# Side-chain changes in a nanobody against SaV-like

The target was SaV-like.

Target sequence: MKAMDLDFDMALAAARLMESEGGSFAGHIARAFYVADSTNRERLLTAFDDLFCKFYRQYRIDQLTKGESK

Starting nanobody sequence: EVQLVESGGGLVQPGGSLRLSCAASGVTYYAEIVGWFRQAPGKGREFVATHLWSPSDERTNYADSVKGRFTISRDNAGNSVYLQMNSLRAEDTAVYYCLFDILISSRNASFYNYWGQGTQVTVSS

This is the structural model for those sequences.
């Protein structure tokens, strides 16, 4: 899986986890992603492929394991 | 067409052990996430264990109720997944299901959850 294969909603899900559960650097990249135009989003996804993929995989695990709540 | 078949369930005494197996067929891609879930009568399906593997990321997660007693593993080809269950308790009684979560390559990255039919584990004296 590559971060460029993620659609916008998938990449946004990863970015939200980078901000809430990542370190300071990951949080800054996520905030840059929120305000980026489509060209700069592609630059971010390409440059930080491993980071976005890591947190998207975490999102997938969370959906499988934490979907049960009130 | 992907098919998952669980085996290894059965009746066991408290404190005993069982090893569950899940054999996948029809899988053309490596599943990055595999797991085990269980459902007791009258309850919802609950997470037991997951294993994530990719070239850059490997993580294993367990439900708190099974940590230290259960171990998830998979074979080198990744088409079989195992759950070693030790120190079994009555509350472990459930139908156990395996999960393969597979990325099917596409422009909009598609993920499919494949589930087995389940194997019964009963812990009773």
């Amino acid at each position: 899986m590559k971060a460029m294969d993620l659609d916008f909603d998938m990449a946004l899900a990863a970015a939200r986890l980078m901000e809430s559960e990542g370190g300071s650097f990951a949080g800054h990249i996520a905030r840059a992603f929120y305000v980026a135009d489509s060209t700069n989003r592609e630059r971010l996804l390409t440059a930080f492929d491993d980071l976005f993929c890591k947190f998207y995989r975490q999102y997938r695990i969370d959906q499988l394991t934490k979907g049960e709540s009130k | 067409e992907v098919q998952l078949v669980e085996s290894g369930g059965g009746l066991v005494q408290p404190g005993g052990s069982l090893r569950l197996s899940c054999a996948a067929s029809g899988v053309t891609y490596y599943a990055e996430i595999v797991g085990w879930f269980r459902q007791a009568p009258g309850k919802g399906r609950e997470f037991v264990a997951t294993h994530l593997w990719s070239p850059s990321d490997e993580r294993t997660n367990y439900a708190d109720s099974v940590k230290g007693r259960f171990t998830i593993s998979r074979d080198n080809a990744g088409n079989s997944v195992y759950l070693q269950m030790n120190s079994l308790r009555a509350e472990d009684t459930a139908v156990y299901y395996c999960l393969f979560d597979i990325l099917i390559s596409s422009r909009n990255a598609s993920f499919y959850n494949y589930w087995g039919q389940g194997t019964q584990v009963t812990v009773s004296s």

All structures and binding outcomes here were predicted computationally, and none was measured.

## Phe111Tyr

Phe111Tyr, in CDR3, was predicted to be harmless but brought no advantage, so the starting design remained the parent sequence. Phenylalanine lay against target Met1 and Arg60, and tyrosine against target Tyr56 and Arg60. Either aromatic ring apparently served as a partner for the arginine.

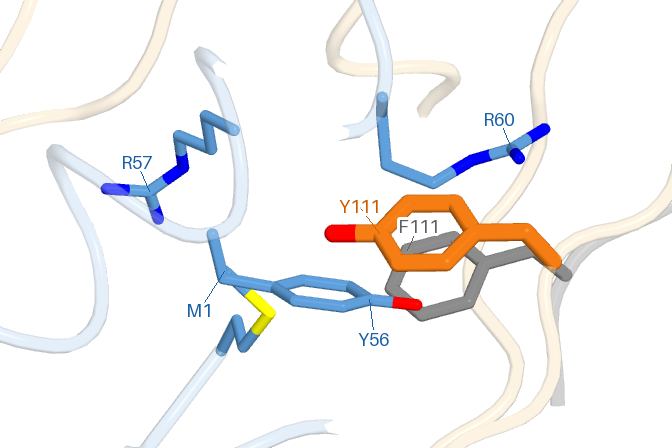
Phe111Tyr, with the old side chain in gray, the new one in orange, and target Met1, Tyr56, Arg57 and Arg60 in blue. In every panel, a dashed line is a polar contact in that particular model; a bond that most other predictions lack is treated as absent in the text.

## Leu99Gly and Ser106Thr

The CDR3 pair Leu99Gly and Ser106Thr ranked far lower. Leu99 had rested on target Leu64, while Ser106 only grazed target Asp5, and the variant could not be placed reliably on the target. Losing the leucine's hydrophobic contact was a plausible cause, though the changes were not separated.

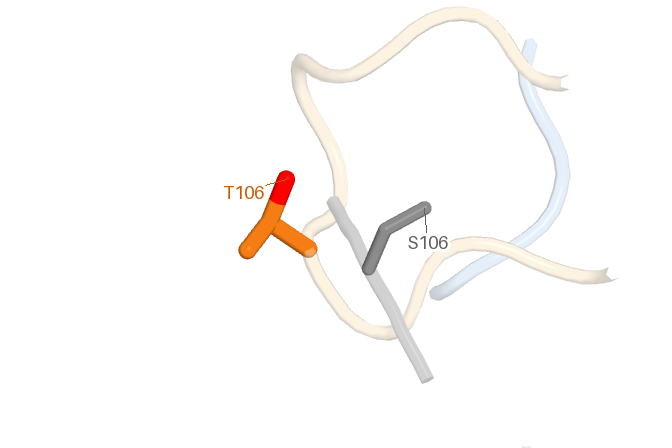
Ser106Thr, with no target residue near enough to be drawn.

## Glu32Asp and Ser106Gly

Predicted binding was weaker with Glu32Asp in CDR1 and Ser106Gly in CDR3. Aspartate preserved the salt bridge to target Arg57, and glycine, like serine, brushed target Asp5. These contacts did not explain the decline.

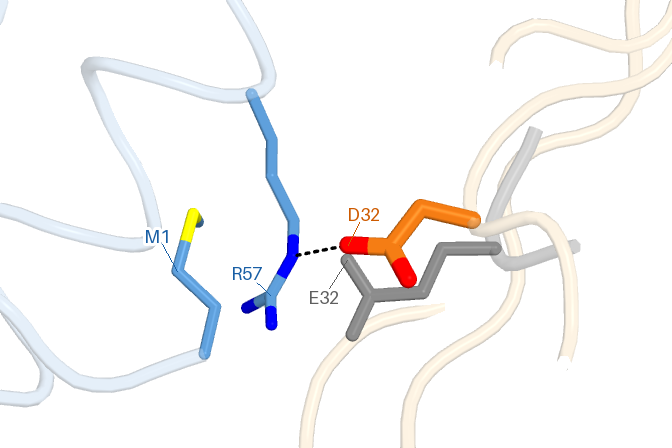
Glu32Asp beside target Met1 and Arg57.

## Leu52Ile and Asp57Ser

Together, the CDR2 changes Leu52Ile and Asp57Ser were expected to hurt greatly. Leu52 had packed against target Arg57 and Ile61, with binder Asp57 at the fringe of target Lys54 and Arg57. No dependable binding mode emerged for the variant. Altered branching or the loss of an acid near basic residues could have been responsible.

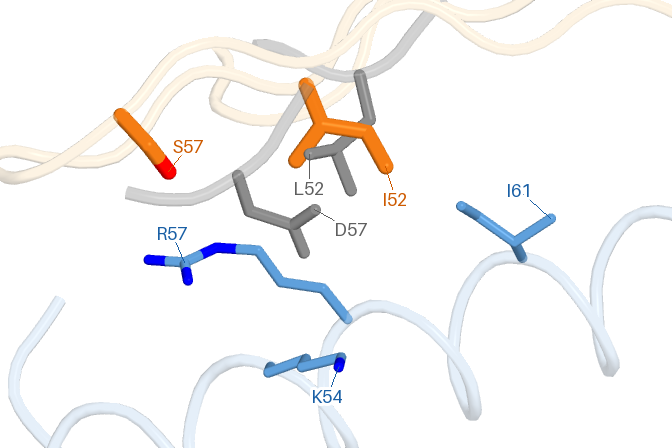
Leu52Ile and Asp57Ser with target Lys54, Arg57 and Ile61.

## Arg107Phe

Arg107Phe, in CDR3, ranked about level with the parent sequence and was not kept. Arginine had skimmed target Asp5, and phenylalanine found no lasting partner. Binder Ser54 also lost its hydrogen bond to target Arg57, suggesting that neither contact mattered much at this stage.

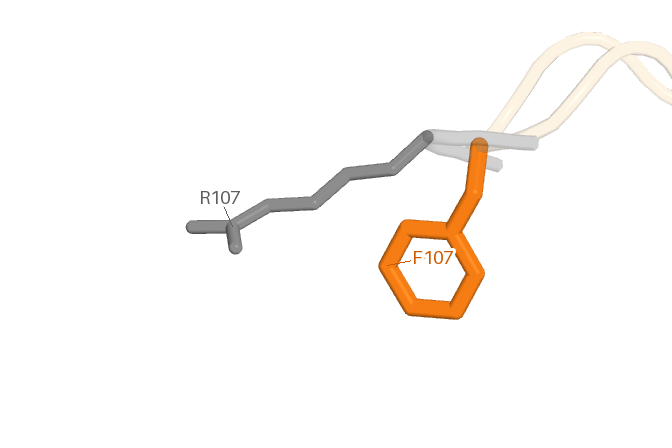
Arg107Phe, with no target residue within drawing range.

## Leu99Pro

Leu99Pro was predicted to be very harmful. The leucine had contacted target Leu64, whereas the proline variant yielded no trustworthy complex. Proline has less reach and lacks a backbone amide hydrogen, so it may have both removed the contact and distorted the base of CDR3.

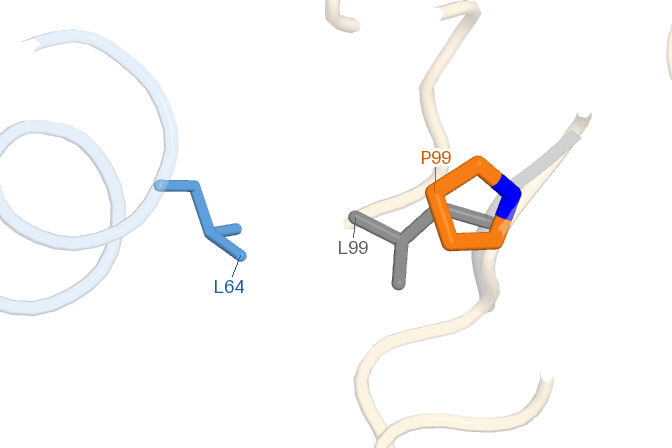
Leu99Pro near target Leu64, with the variant laid onto the parent's pose.

## Glu32His

The Glu32His variant was inferior by the score. Its histidine lay against target Arg57 without the salt bridge that glutamate had made. New packing between binder Ile33 and target Ile61 apparently did not make up for the lost charge pair.

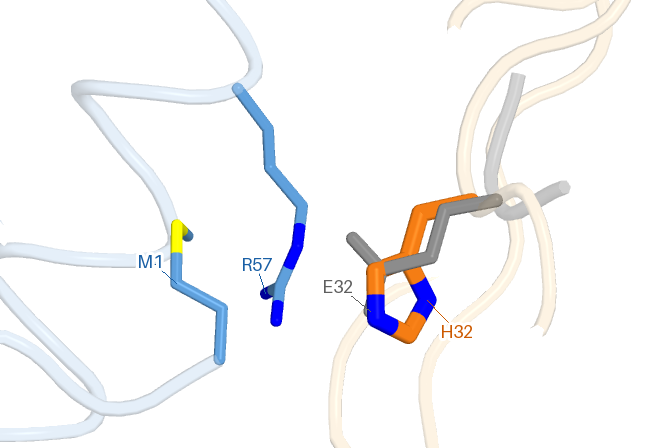
Glu32His with target Met1 and Arg57.

## Glu32Tyr

Glu32Tyr weakened predicted binding. The salt bridge to target Arg57 gave way to a glancing contact with target Met1, although binder Asp57 now paired with that arginine. As with histidine, a ring seemed a poor substitute for an acid beside this basic surface.

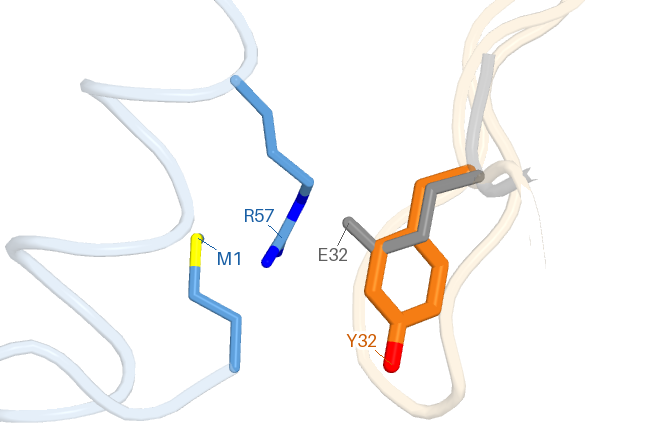
Glu32Tyr near target Met1 and Arg57.

## Ile33Phe and Leu99Asn

Combining Ile33Phe in CDR1 with Leu99Asn in CDR3 gave a variant that ranked far lower. Ile33 had leaned on target Arg60 and Leu99 on target Leu64, but the variant's placement was uncertain. Crowding by the ring, a polar amide facing leucine, or both might have contributed.

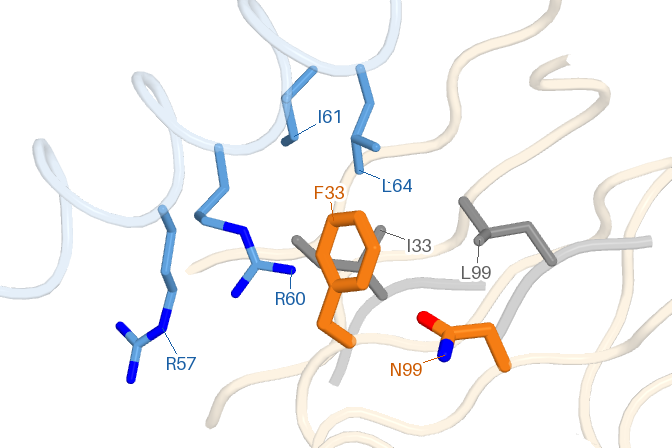
Ile33Phe and Leu99Asn with target Arg57, Arg60, Ile61 and Leu64.

## Ser54Thr and Leu103Gln

Ser54Thr in CDR2 and Leu103Gln in CDR3 were together predicted to be helpful, and both entered the parent sequence. Threonine packed against target Arg57 where serine had hydrogen-bonded to it, and binder Ile33 gained contact with target Ile61. Neither residue at binder position 103 engaged the target consistently. Threonine's extra methyl group may have improved the fit, but its effect was not isolated.

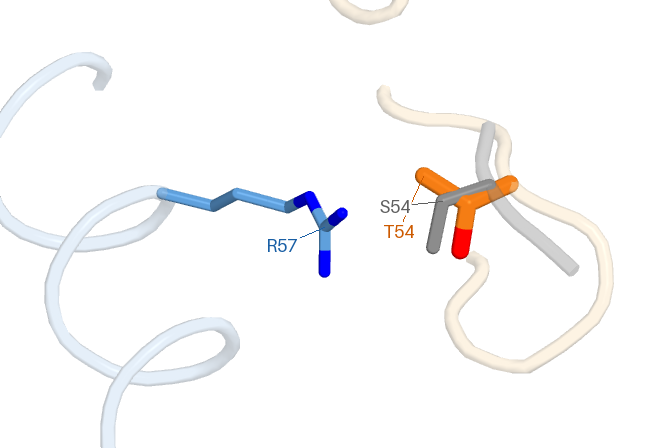
Ser54Thr beside target Arg57.

## Asn108Pro

Predicted binding was stronger with the CDR3 change Asn108Pro, which was carried forward. Asparagine had grazed target Asp5, and proline only brushed target Asp5 and Asp7. Nearby, however, binder Arg107 gained a salt bridge to target Asp5, and binder Phe111 reached target Met10. Binder Ala109 left target Met1 and regained the backbone hydrogen bond to Asp5 seen in the starting design. Proline may have stiffened the loop in a shape that positioned its neighbours well.

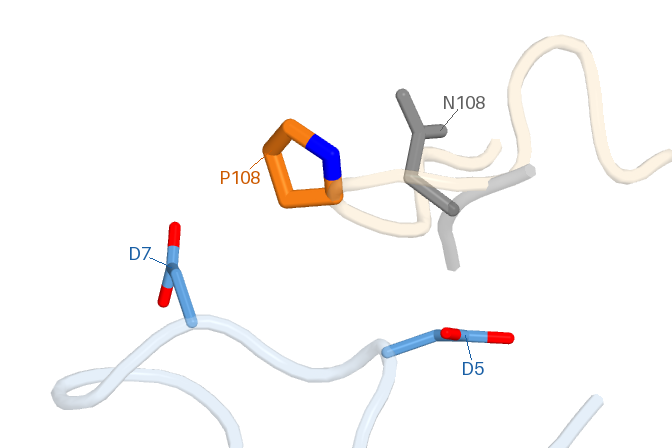
Asn108Pro with target Asp5 and Asp7.

## Ile33Val

Ile33Val was expected to hurt. Isoleucine had spanned target Arg60 and Ile61, while valine touched only Ile61. Being one carbon smaller, it probably could not fill the space beside the arginine.

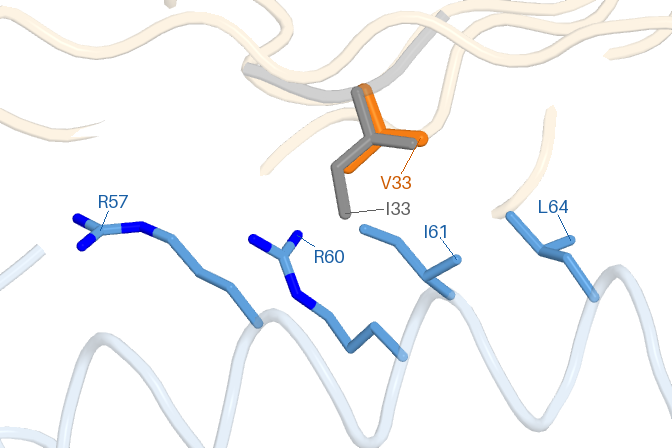
Ile33Val among target Arg57, Arg60, Ile61 and Leu64.

## Asp101Gln

The CDR3 variant Asp101Gln was superior by the score and became the parent sequence. A hydrogen bond to target Arg60 replaced aspartate's salt bridge. Binder Glu32 left target Arg57 and paired with Arg60, while binder Asp57 gained packing and a salt bridge with target Arg57. This rearrangement may have outweighed the apparent costs: binder Arg59 came near the like-charged target Arg57, and binder Ile33 and Phe111 lost target Ile61 and Met10, respectively.

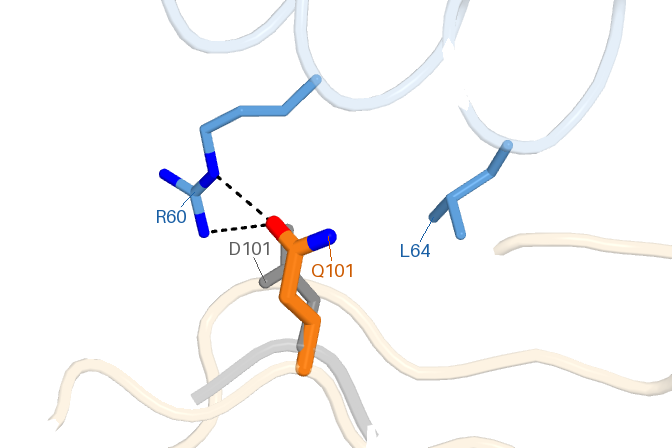
Asp101Gln with target Arg60 and Leu64.

## Ala109Pro

Ala109Pro, in CDR3, left predicted binding about the same and was not adopted. Alanine had touched target Asp5 and made a backbone hydrogen bond with it. Proline, which cannot donate such a bond, packed against target Met1, Asp5, Leu6 and Met10. The broader packing may have offset the loss of that bond and of binder Phe111's contact with target Tyr56.

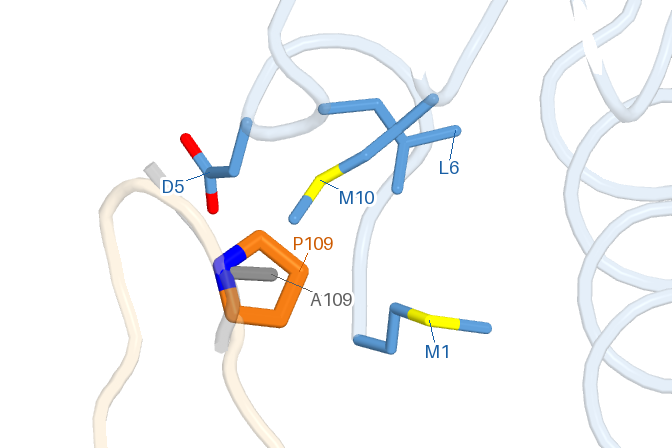
Ala109Pro with target Met1, Asp5, Leu6 and Met10.

## Gln101Tyr and Ala109Tyr

The pair Gln101Tyr and Ala109Tyr was far inferior by the score. Gln101 had hydrogen-bonded to target Arg60 and Ala109 to the backbone of target Asp5, but the variant had no reliable docked arrangement. Either ring, or both, may have been too bulky.

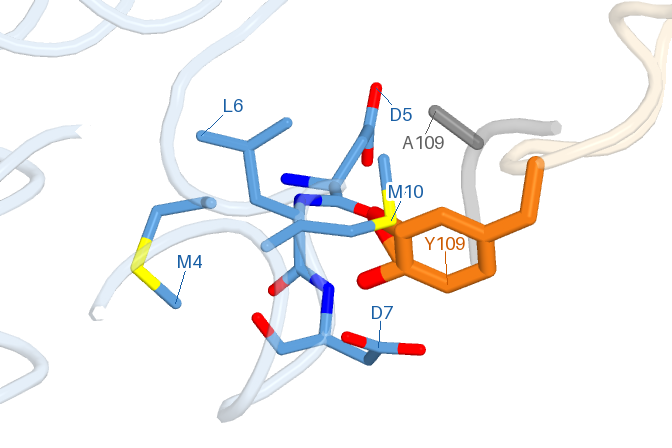
Ala109Tyr with target Met4, Asp5, Leu6, Asp7 and Met10.

## Leu52Phe

With Leu52Phe, predicted binding was much weaker. Phenylalanine contacted target Arg57 and Ile61, as leucine had. Binder Asp57 stopped packing against target Arg57, and binder Ile33 gained target Leu64. These shifts hardly explained so large a drop, though the ring may have fitted poorly against the target helix.

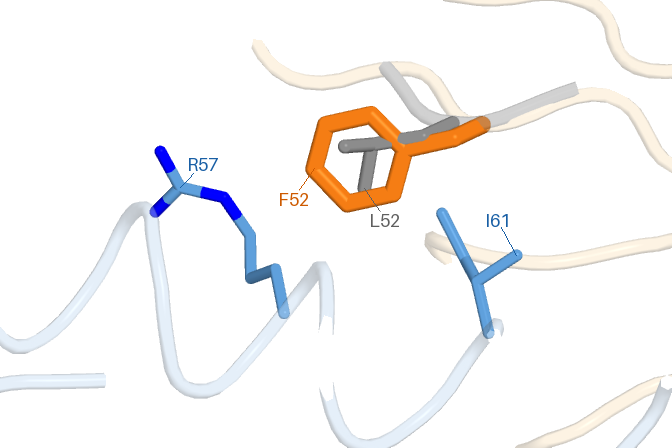
Leu52Phe beside target Arg57 and Ile61.

## Asp57Lys

Asp57Lys ranked lower. Aspartate's packing and salt bridge with target Arg57 were lost, and lysine put a positive charge near target Lys54. Binder Arg59 also lost its hydrogen bond to that residue's backbone. Charge repulsion probably contributed, even though binder Glu32 resumed its pairing with target Arg57.

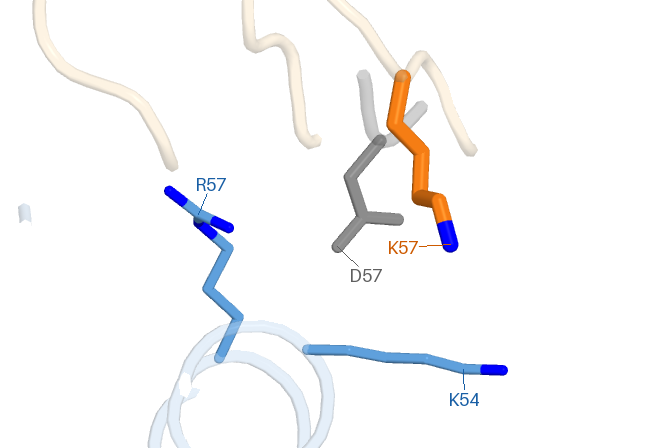
Asp57Lys with target Lys54 and Arg57.

## Glu32Gln and Asp57Thr

Glu32Gln with Asp57Thr was predicted to be very harmful. The two acids had formed salt bridges with target Arg60 and Arg57, respectively, and without them no convincing complex was found. Reduced charge complementarity was a likely reason, although each change's share was unknown.

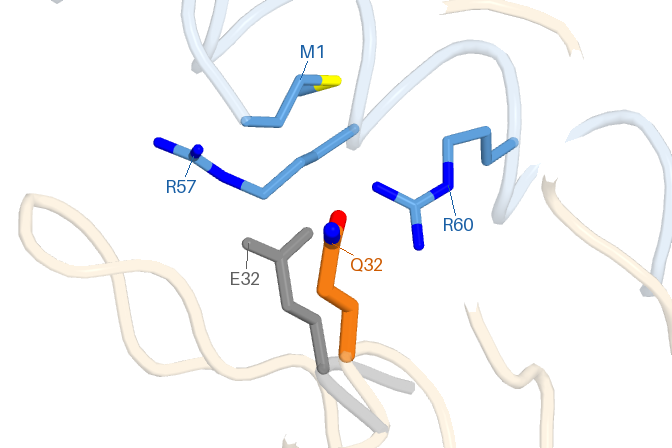
Glu32Gln near target Met1, Arg57 and Arg60, with the variant laid onto the parent's pose.

## The final design and what the predictions favored

The best design carried Ser54Thr, Asp101Gln, Leu103Gln and Asn108Pro. It ranked far higher than the starting nanobody, and its interface was predicted with confidence.

Final sequence: EVQLVESGGGLVQPGGSLRLSCAASGVTYYAEIVGWFRQAPGKGREFVATHLWTPSDERTNYADSVKGRFTISRDNAGNSVYLQMNSLRAEDTAVYYCLFQIQISSRPASFYNYWGQGTQVTVSS

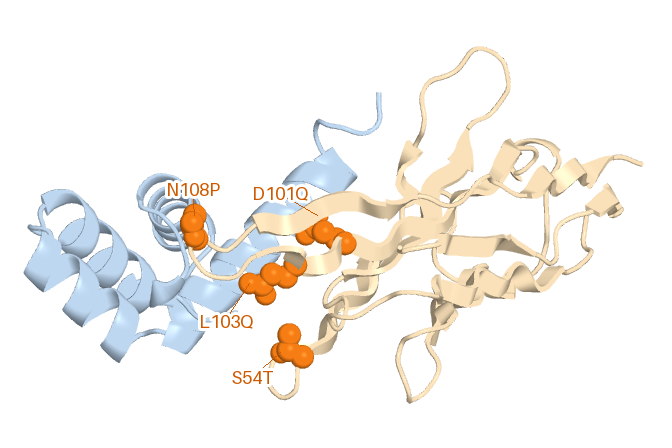
The final complex, with the target in pale blue, the binder in pale orange and the side chains that differ from the start as orange spheres.

The predictions favored closely fitting aliphatic side chains against the target's helical face: binder Ile33 on Arg60, Leu52 on Arg57 and Ile61, and Leu99 on Leu64. Framework Phe37 and Phe47 covered target Leu64 and Thr65, and binder Arg59 hydrogen-bonded to target Lys54 and Gln58, but these binder positions were never varied.

Around target Arg57 and Arg60, the preferred binder had acids at positions 32 and 57, a neutral glutamine at 101, and threonine at 54, which was tested only alongside Gln103. Near the target's N-terminus, binder Pro108 was favored, with Arg107 and the Ala109 backbone engaging target Asp5. Proline at binder position 109 and tyrosine at 111 were tolerated.

The predictions argued against histidine or tyrosine at binder position 32, a smaller side chain at 33, phenylalanine at 52, a positive charge at 57, and removing both acids together. Every variant that replaced Leu52 or Leu99, alone or in a pair, ranked far lower.